Engineer: The target is ribonuclease VapC from Cellulomonas: MTTTDPLWLLDVNVLMALAHPSHVHHGAAHAWFATVTAFATTALTETGLLRLSMNPAVTGQQISPSAALGLLSAIRALPAHRSVSDGASLAAPAIISTPAGYKQVTDLHLVNLAATSDAVLVTFDSRLANALHPDDRRHVHVLSPVAP

The starting minibinder is: MSKEEEKELKELEKLMEELEKRKEGNPELKTAFEWGSIGLKKAIKTGNEKQFKHLVEYLKEVLEKHR

Computed backbone of the complex, before any changes:
């Protein structure tokens, strides 16, 4: 019997929304996360979570490096958590899309990593998905923001 | 278990009791209690002292934020 539940690779914006109640998408992220049976992080998204969580311009309040590492440890300890090794390269990609410029490189790397890891990248950024070649859009799931 | 470890566990119990009392109506405290409980159990089981101390700092800072 094949599983119908994908492995959800979480973009940094989803991790931030889950971890920080001041994030505009906090409620939507948690509502979706309650349905998740397996989710993944990778070194790149974990590093992004750490850096942004310690940045008061992003969170509205500074947390210490030790507390940020505690938050990451808590996420990694969740039963649904999986680690995805970052072995993909845009030099030999599984995806068709190519970066239009330097600002899209990290996003496309994560899409390519999801494709090569039998995972789906989860993001709030609909513009990322809209910029992809149509055949690559299956590797991304865009979460709906909570309506006002 | 050493005396220092017993003191740390007692202090942790007080921290978790405070989080549990205050978590209703506060999503950050609720998340910290739920995720922190799981993380601490794993850190204790695996003997990872650095992970344990970081988790305690996370919980303390979230609780202090919402005094």
């Amino acid at each position: 019997m094949t599983t119908t539940d994908p492995l959800w690779l979480l973009d940094v914006n989803v991790l931030m929304a889950l971890a920080h109640p001041s994030h505009v998408h906090h409620g939507a992220a948690h509502a979706w996360f309650a349905t998740v049976t397996a989710f993944a992080t990778t070194a790149l998204t974990e590093t992004g979570l750490l850096r942004l969580s310690m940045n008061p311009a992003v969170t509205g309040q500074q947390i210490s490096p030790s507390a940020a590492l505690g938050l990451l440890s808590a996420i990694r300890a969740l039963p649904a958590h999986r680690s995805v090794s970052d072995g993909a390269s845009l030099a030999a990609p599984a995806i068709i899309s190519t970066p239009a410029g330097y600002k899209q490189v990290t996003d496309l790397h994560l899409v390519n990593l999801a494709a090569t890891s039998d995972a789906v990248l989860v993001t709030f950024d609909s513009r990322l998905a809209n910029a992809l070649h149509p055949d690559d859009r299956r590797h991304v799931h865009v979460l709906s923001p909570v309506a006002p | 278990m050493s005396k220092e470890e017993e003191k740390e566990l007692k202090e942790l119990e007080k921290l978790m009791e405070e989080l549990e009392k205050r978590k209703e109506g506060n999503p950050e405290l609720k998340t910290a209690f739920e995720w922190g409980s799981i993380g601490l159990k794993k850190a204790i089981k695996t003997g990872n002292e650095k992970q344990f101390k970081h988790l305690v700092e996370y919980l303390k800072e979230v609780l202090e934020k919402h005094r």

Analyst: All structures and binding changes here are computational predictions, not experimental observations.

Engineer: What does H54→D do to the binder?

Analyst: Predicted affinity falls sharply. H54, in the binder's third helix, hydrogen-bonds to target S66 and rests against S66 and L69. The mutant cannot be placed reliably on the target. Aspartate is shorter and charged, so it probably replaces neither the ring's reach nor its cover of the leucine.

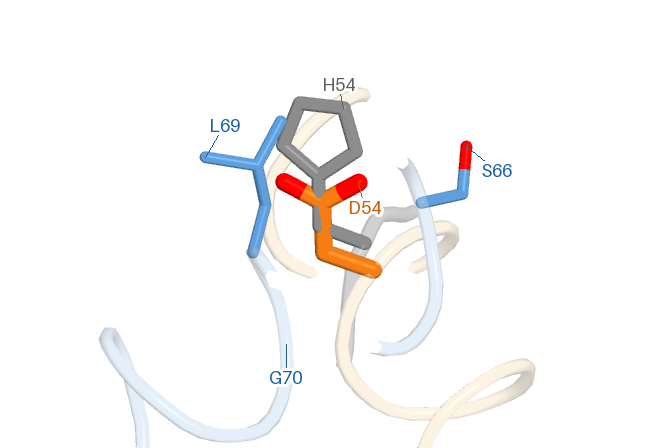
H54→D near target S66, L69 and G70, with the old side chain gray, the new one orange and target residues blue. The close-ups each come from a single predicted structure, whose polar contacts are dashed; the text goes by what most predictions agree on, which may be fewer bonds.

Engineer: And K65→F, near the end of that helix?

Analyst: Predicted binding is essentially unchanged, so the starting design remains the running best. Lysine touches and hydrogen-bonds to Q61 in a target loop, while phenylalanine keeps only the contact. Either that bond matters little or the ring compensates.

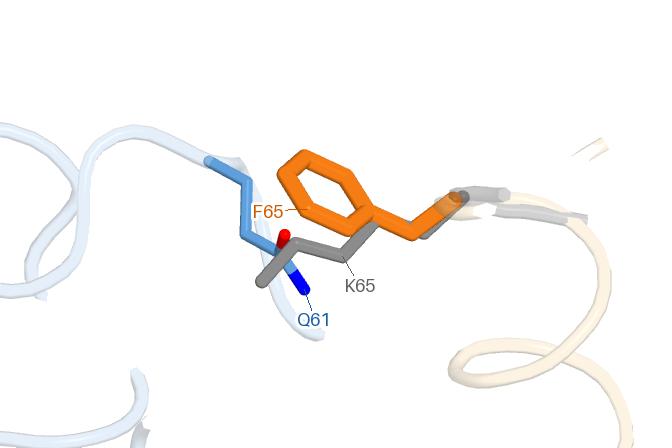
K65→F beside target Q61.

Engineer: What about I38→V together with H54→A?

Analyst: The pair is predicted to bind far worse, with no dependable binding arrangement. I38, in the binder's second helix, lies against target A77, L78 and P79. Valine trims that nonpolar surface, and alanine removes the ring that bonds to target S66. Either substitution could be responsible.

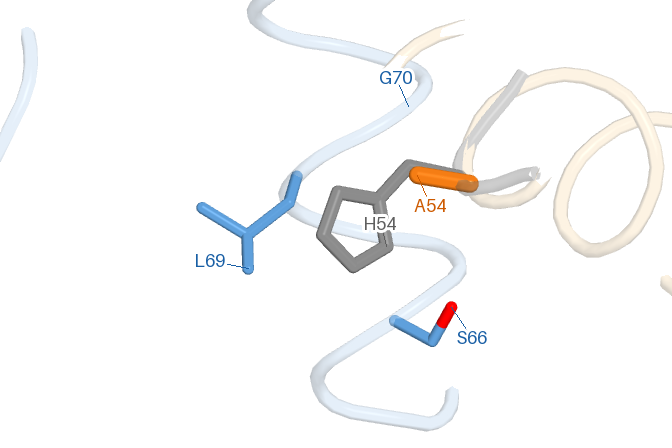
H54→A, laid onto the earlier design's pose, near target S66, L69 and G70.

Engineer: How does K53→N with E57→W fare?

Analyst: Predicted binding is much weaker, and the mutant's position is uncertain. Binder K53 only grazes target S66, whereas E57 sits against S66 and A67. Tryptophan may be too bulky there, but its effect cannot be separated from the asparagine's.

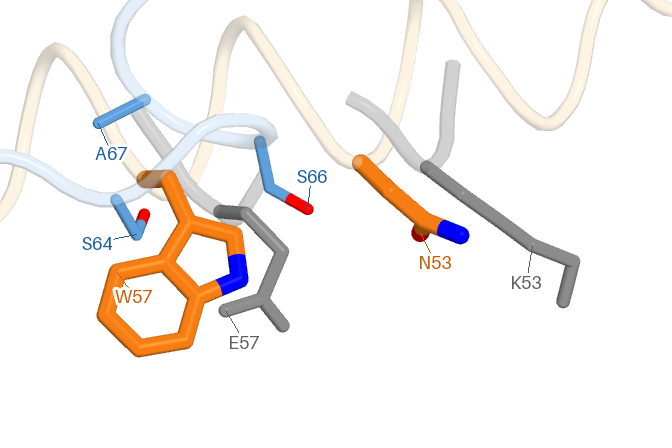
K53→N and E57→W near target S64, S66 and A67.

Engineer: Suppose the only substitution is E57→L.

Analyst: That is expected to reduce affinity. Leucine hardly reaches target S66 and A67, and the neighbouring binder H54 loses its hydrogen bond to S66. Glutamate may both fit this partly polar surface and help position the histidine.

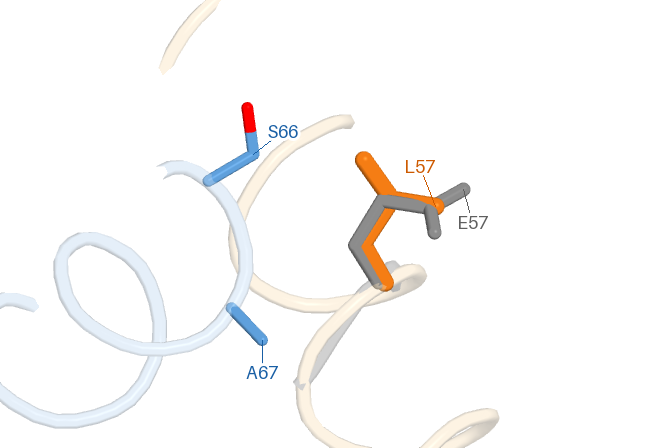
E57→L beside target S66 and A67.

Engineer: What happens with W35→L in the second helix?

Analyst: It is predicted to be severely damaging. The tryptophan nestles among target L18, L71, I75 and L78, and without it no convincing complex emerges. Leucine is also hydrophobic, but probably too small to span this patch.

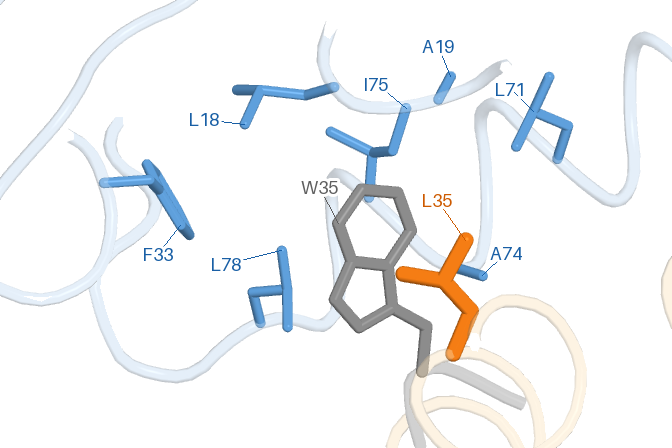
W35→L with target L18, F33, L71, I75 and L78.

Engineer: And W35→F, which keeps an aromatic ring?

Analyst: Predicted affinity drops steeply here too, leaving no trustworthy model of the contacts. Aromatic character alone seems insufficient, and the target's patch probably needs the size and shape of tryptophan's double ring.

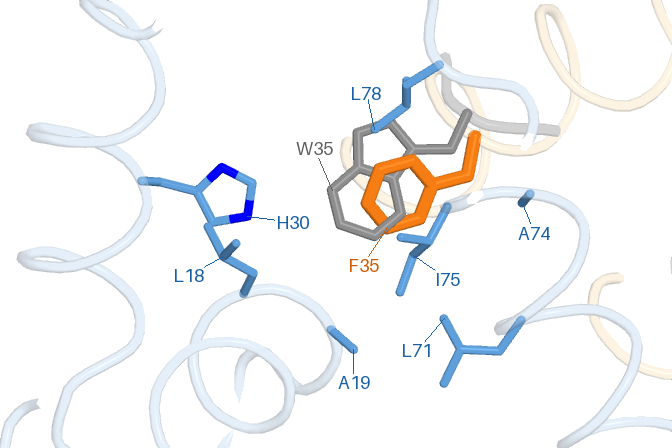
W35→F with target L18, L71, I75 and L78.

Engineer: What does L55→Q give in the third helix?

Analyst: Much weaker predicted binding. L55 lies over target G70, S73 and A74, whose small size lets the helices approach closely. The mutant has no well-defined placement, perhaps because glutamine's amide would be buried without enough hydrogen-bond partners.

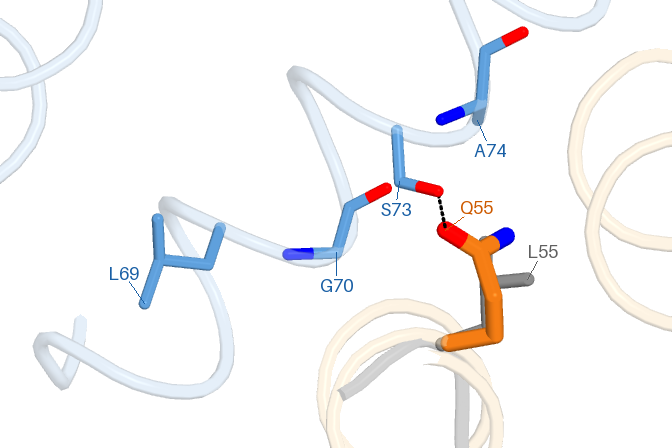
L55→Q near target G70, S73 and A74.

Engineer: How about E61→N?

Analyst: Predicted affinity falls. Binder E61 hydrogen-bonds to target S64, including its backbone, and touches A67. The shorter asparagine loses those bonds and merely brushes target Q61, Q62, I63 and A67. Elsewhere, binder T31 gains target H30, W35 trades L71 for F33, and Y58 trades A67 for A74. These shifts apparently do not make up for the lost bonds.

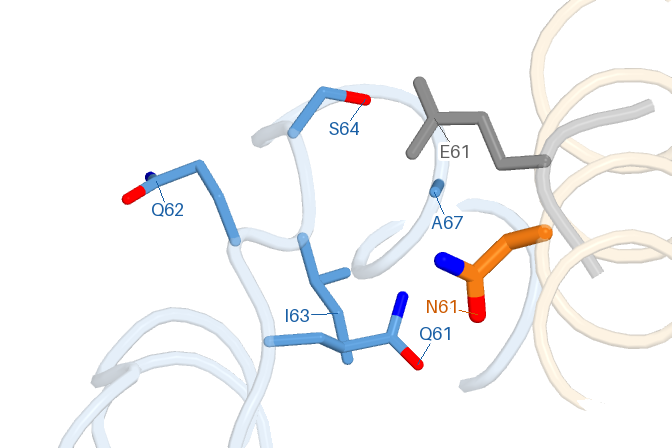
E61→N near target Q61, Q62, I63, S64 and A67.

Engineer: What if the binder takes L55→R?

Analyst: That mutant is predicted to bind far worse, and where it would sit is unclear. Arginine brings length and charge to the close approach over target G70, S73 and A74. Together with the glutamine result, this suggests a preference for a nonpolar side chain.

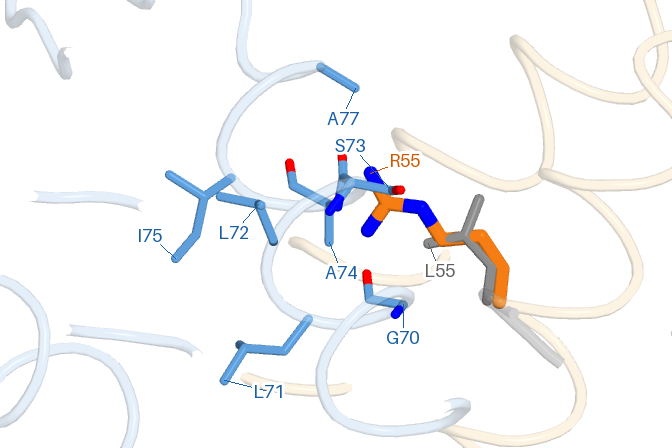
L55→R, laid onto the earlier design's pose, near target G70, S73 and A74.

Engineer: What do P27→L and Q51→M do together?

Analyst: They are expected to enhance affinity, and this mutant becomes the running best. In the binder's second helix, P27 scarcely meets target H26, whereas leucine lies against H26 and H30. In the third, methionine keeps glutamine's contact with target S73. Binder T31 also gains target H30, and W35 gains F33. Added nonpolar contact may help, but neither substitution can be credited alone.

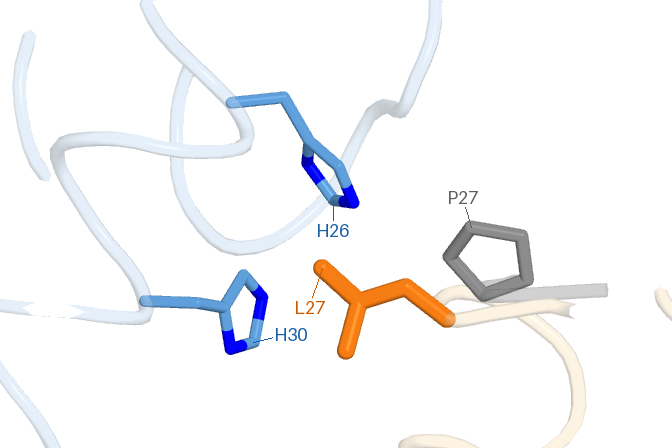
P27→L beside target H26 and H30.

Engineer: On that running best, what does I38→Y do?

Analyst: Predicted binding is stronger, so tyrosine joins L27 and M51 in the running best. It meets the same target residues as isoleucine: A77, L78 and P79. Binder W35 also picks up target L18, a contact it had in the starting design. A broad ring may cover this end of the target helix more fully, as aromatic rings often sit well against proline.

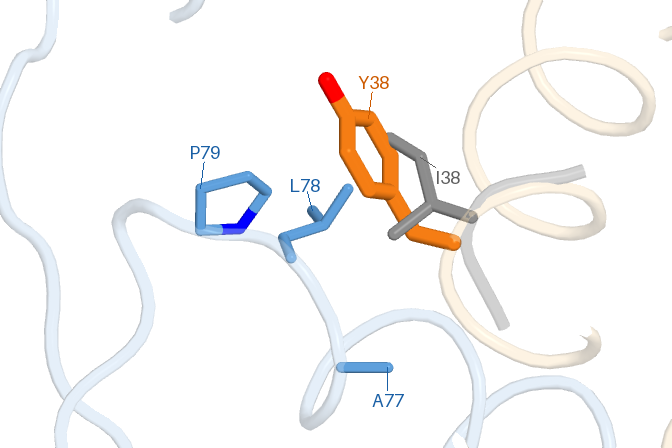
I38→Y against target A77, L78 and P79.

Engineer: How does W35→L fare in this new background?

Analyst: Predicted affinity again plunges, with no reliable bound structure. Tryptophan now contacts target L18, F33, L71, I75 and L78, and the substitutions carried forward apparently cannot compensate for its loss.

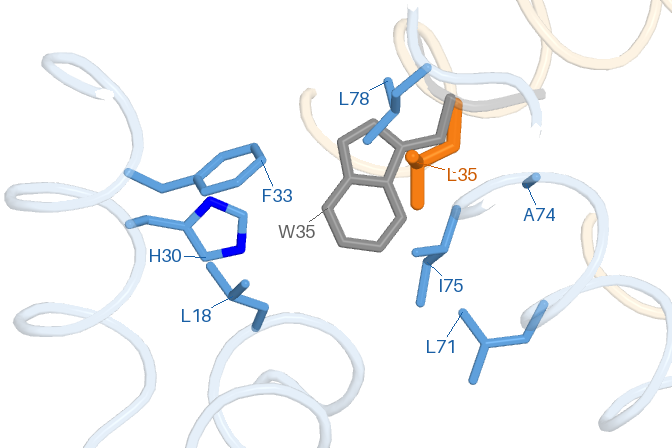
W35→L with target L18, F33, L71, I75 and L78.

Engineer: And H54→D on the same running best?

Analyst: It is predicted to be highly damaging, as before. Histidine still bonds to target S66 and covers L69, while the aspartate mutant cannot be positioned with confidence. The binder seems to depend on this ring in both backgrounds.

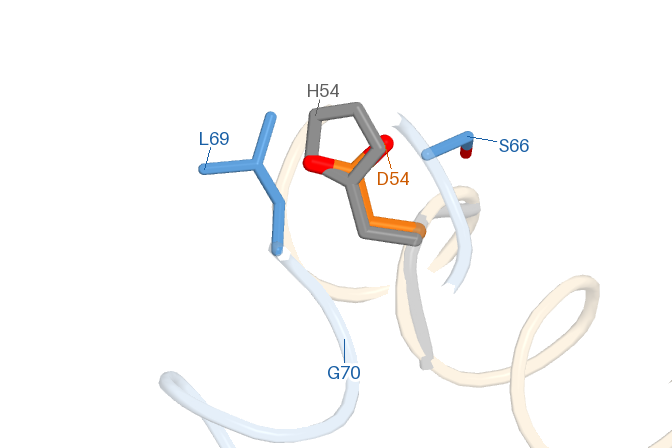
H54→D, laid onto the earlier design's pose, near target S66, L69 and G70.

Engineer: What about Y58→P?

Analyst: Predicted binding is far weaker, and the complex is poorly defined. Binder Y58 lies across target A67, G70 and L71. Proline removes that broad surface and, lacking a backbone NH, may also distort the third helix. The two effects cannot be told apart.

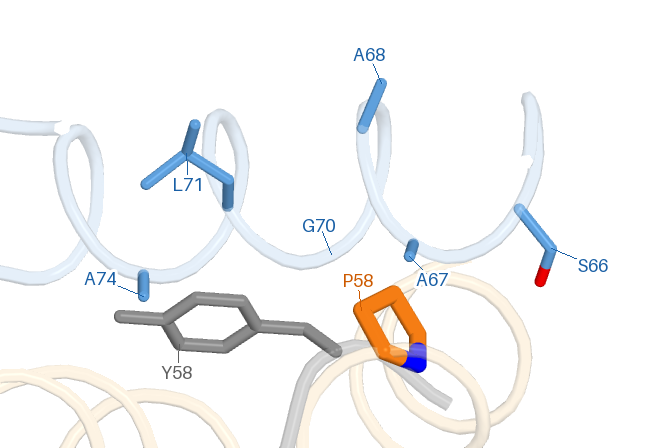
Y58→P, laid onto the earlier design's pose, near target A67, G70 and L71.

Engineer: What comes of L27→R?

Analyst: It is predicted to be tolerated, with about the same affinity, and the running best keeps leucine. Arginine still touches target H26 but gives up H30, suggesting that this position needs neither the H30 contact nor a strictly nonpolar side chain.

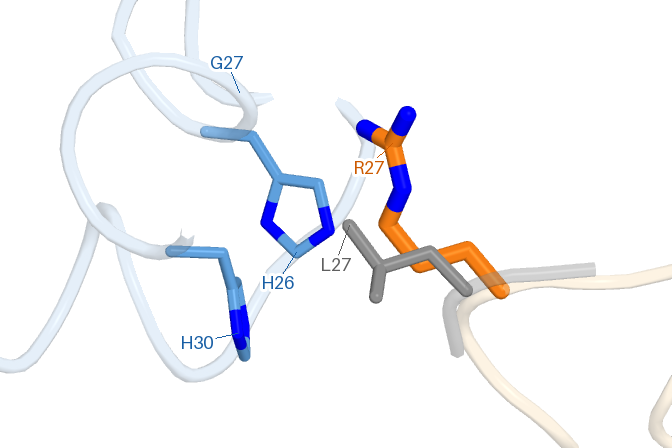
L27→R near target H26 and H30.

Engineer: And G39→L in the second helix?

Analyst: That is expected to reduce affinity greatly, with no credible placement on the target. Binder G39 only skims target A74 and A77. Its slight contact probably reflects a gap too narrow for leucine.

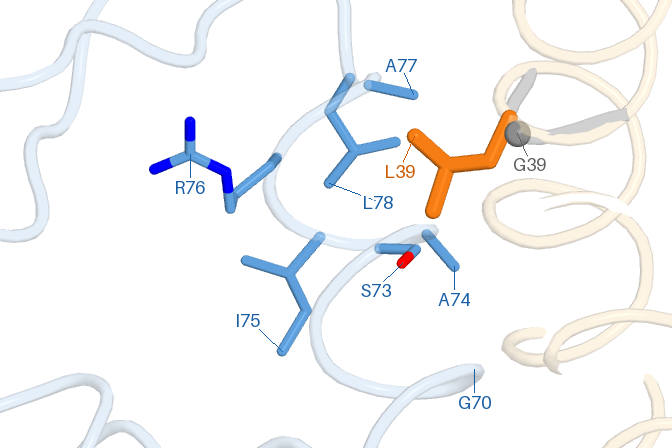
G39→L, laid onto the earlier design's pose, near target S73, A74, A77 and L78.

Engineer: Which design is best overall?

Analyst: The one carrying P27→L, I38→Y and Q51→M is predicted to bind far better than the start, with a confidently modelled interface. Its sequence is: MSKEEEKELKELEKLMEELEKRKEGNLELKTAFEWGSYGLKKAIKTGNEKMFKHLVEYLKEVLEKHR

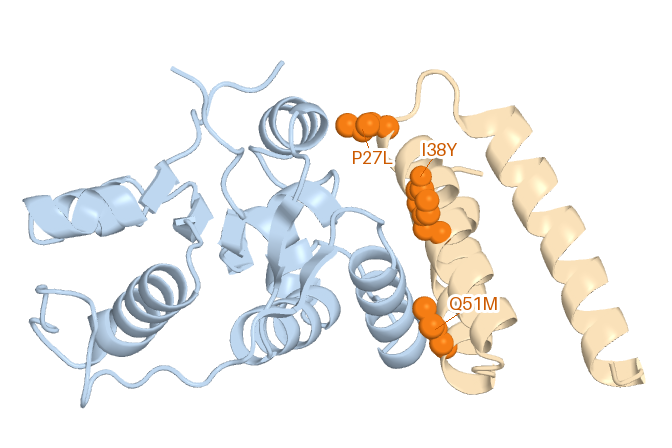
The final complex, with the target pale blue, the binder pale orange and side chains that differ from the start as orange spheres.

Engineer: So what does this target want from a binder?

Analyst: The predictions favor a close nonpolar fit along the target helix from S66 to A77. That means tryptophan at binder position 35 for the patch around target L71, I75 and L78, tyrosine at 38 by P79, leucine at 55 over G70 and A74, and keeping Y58 against A67 and L71. Near target S64 and S66, they favor binder H54 and E61 as hydrogen-bond partners, with E57 alongside.

L27 and M51 are favored as a pair, though position 27 also accepts arginine, and 65 accepts phenylalanine. The predictions argue against smaller side chains at 35, 54 or 61, polar ones at 55, leucine at 57, proline at 58 and bulk in place of G39.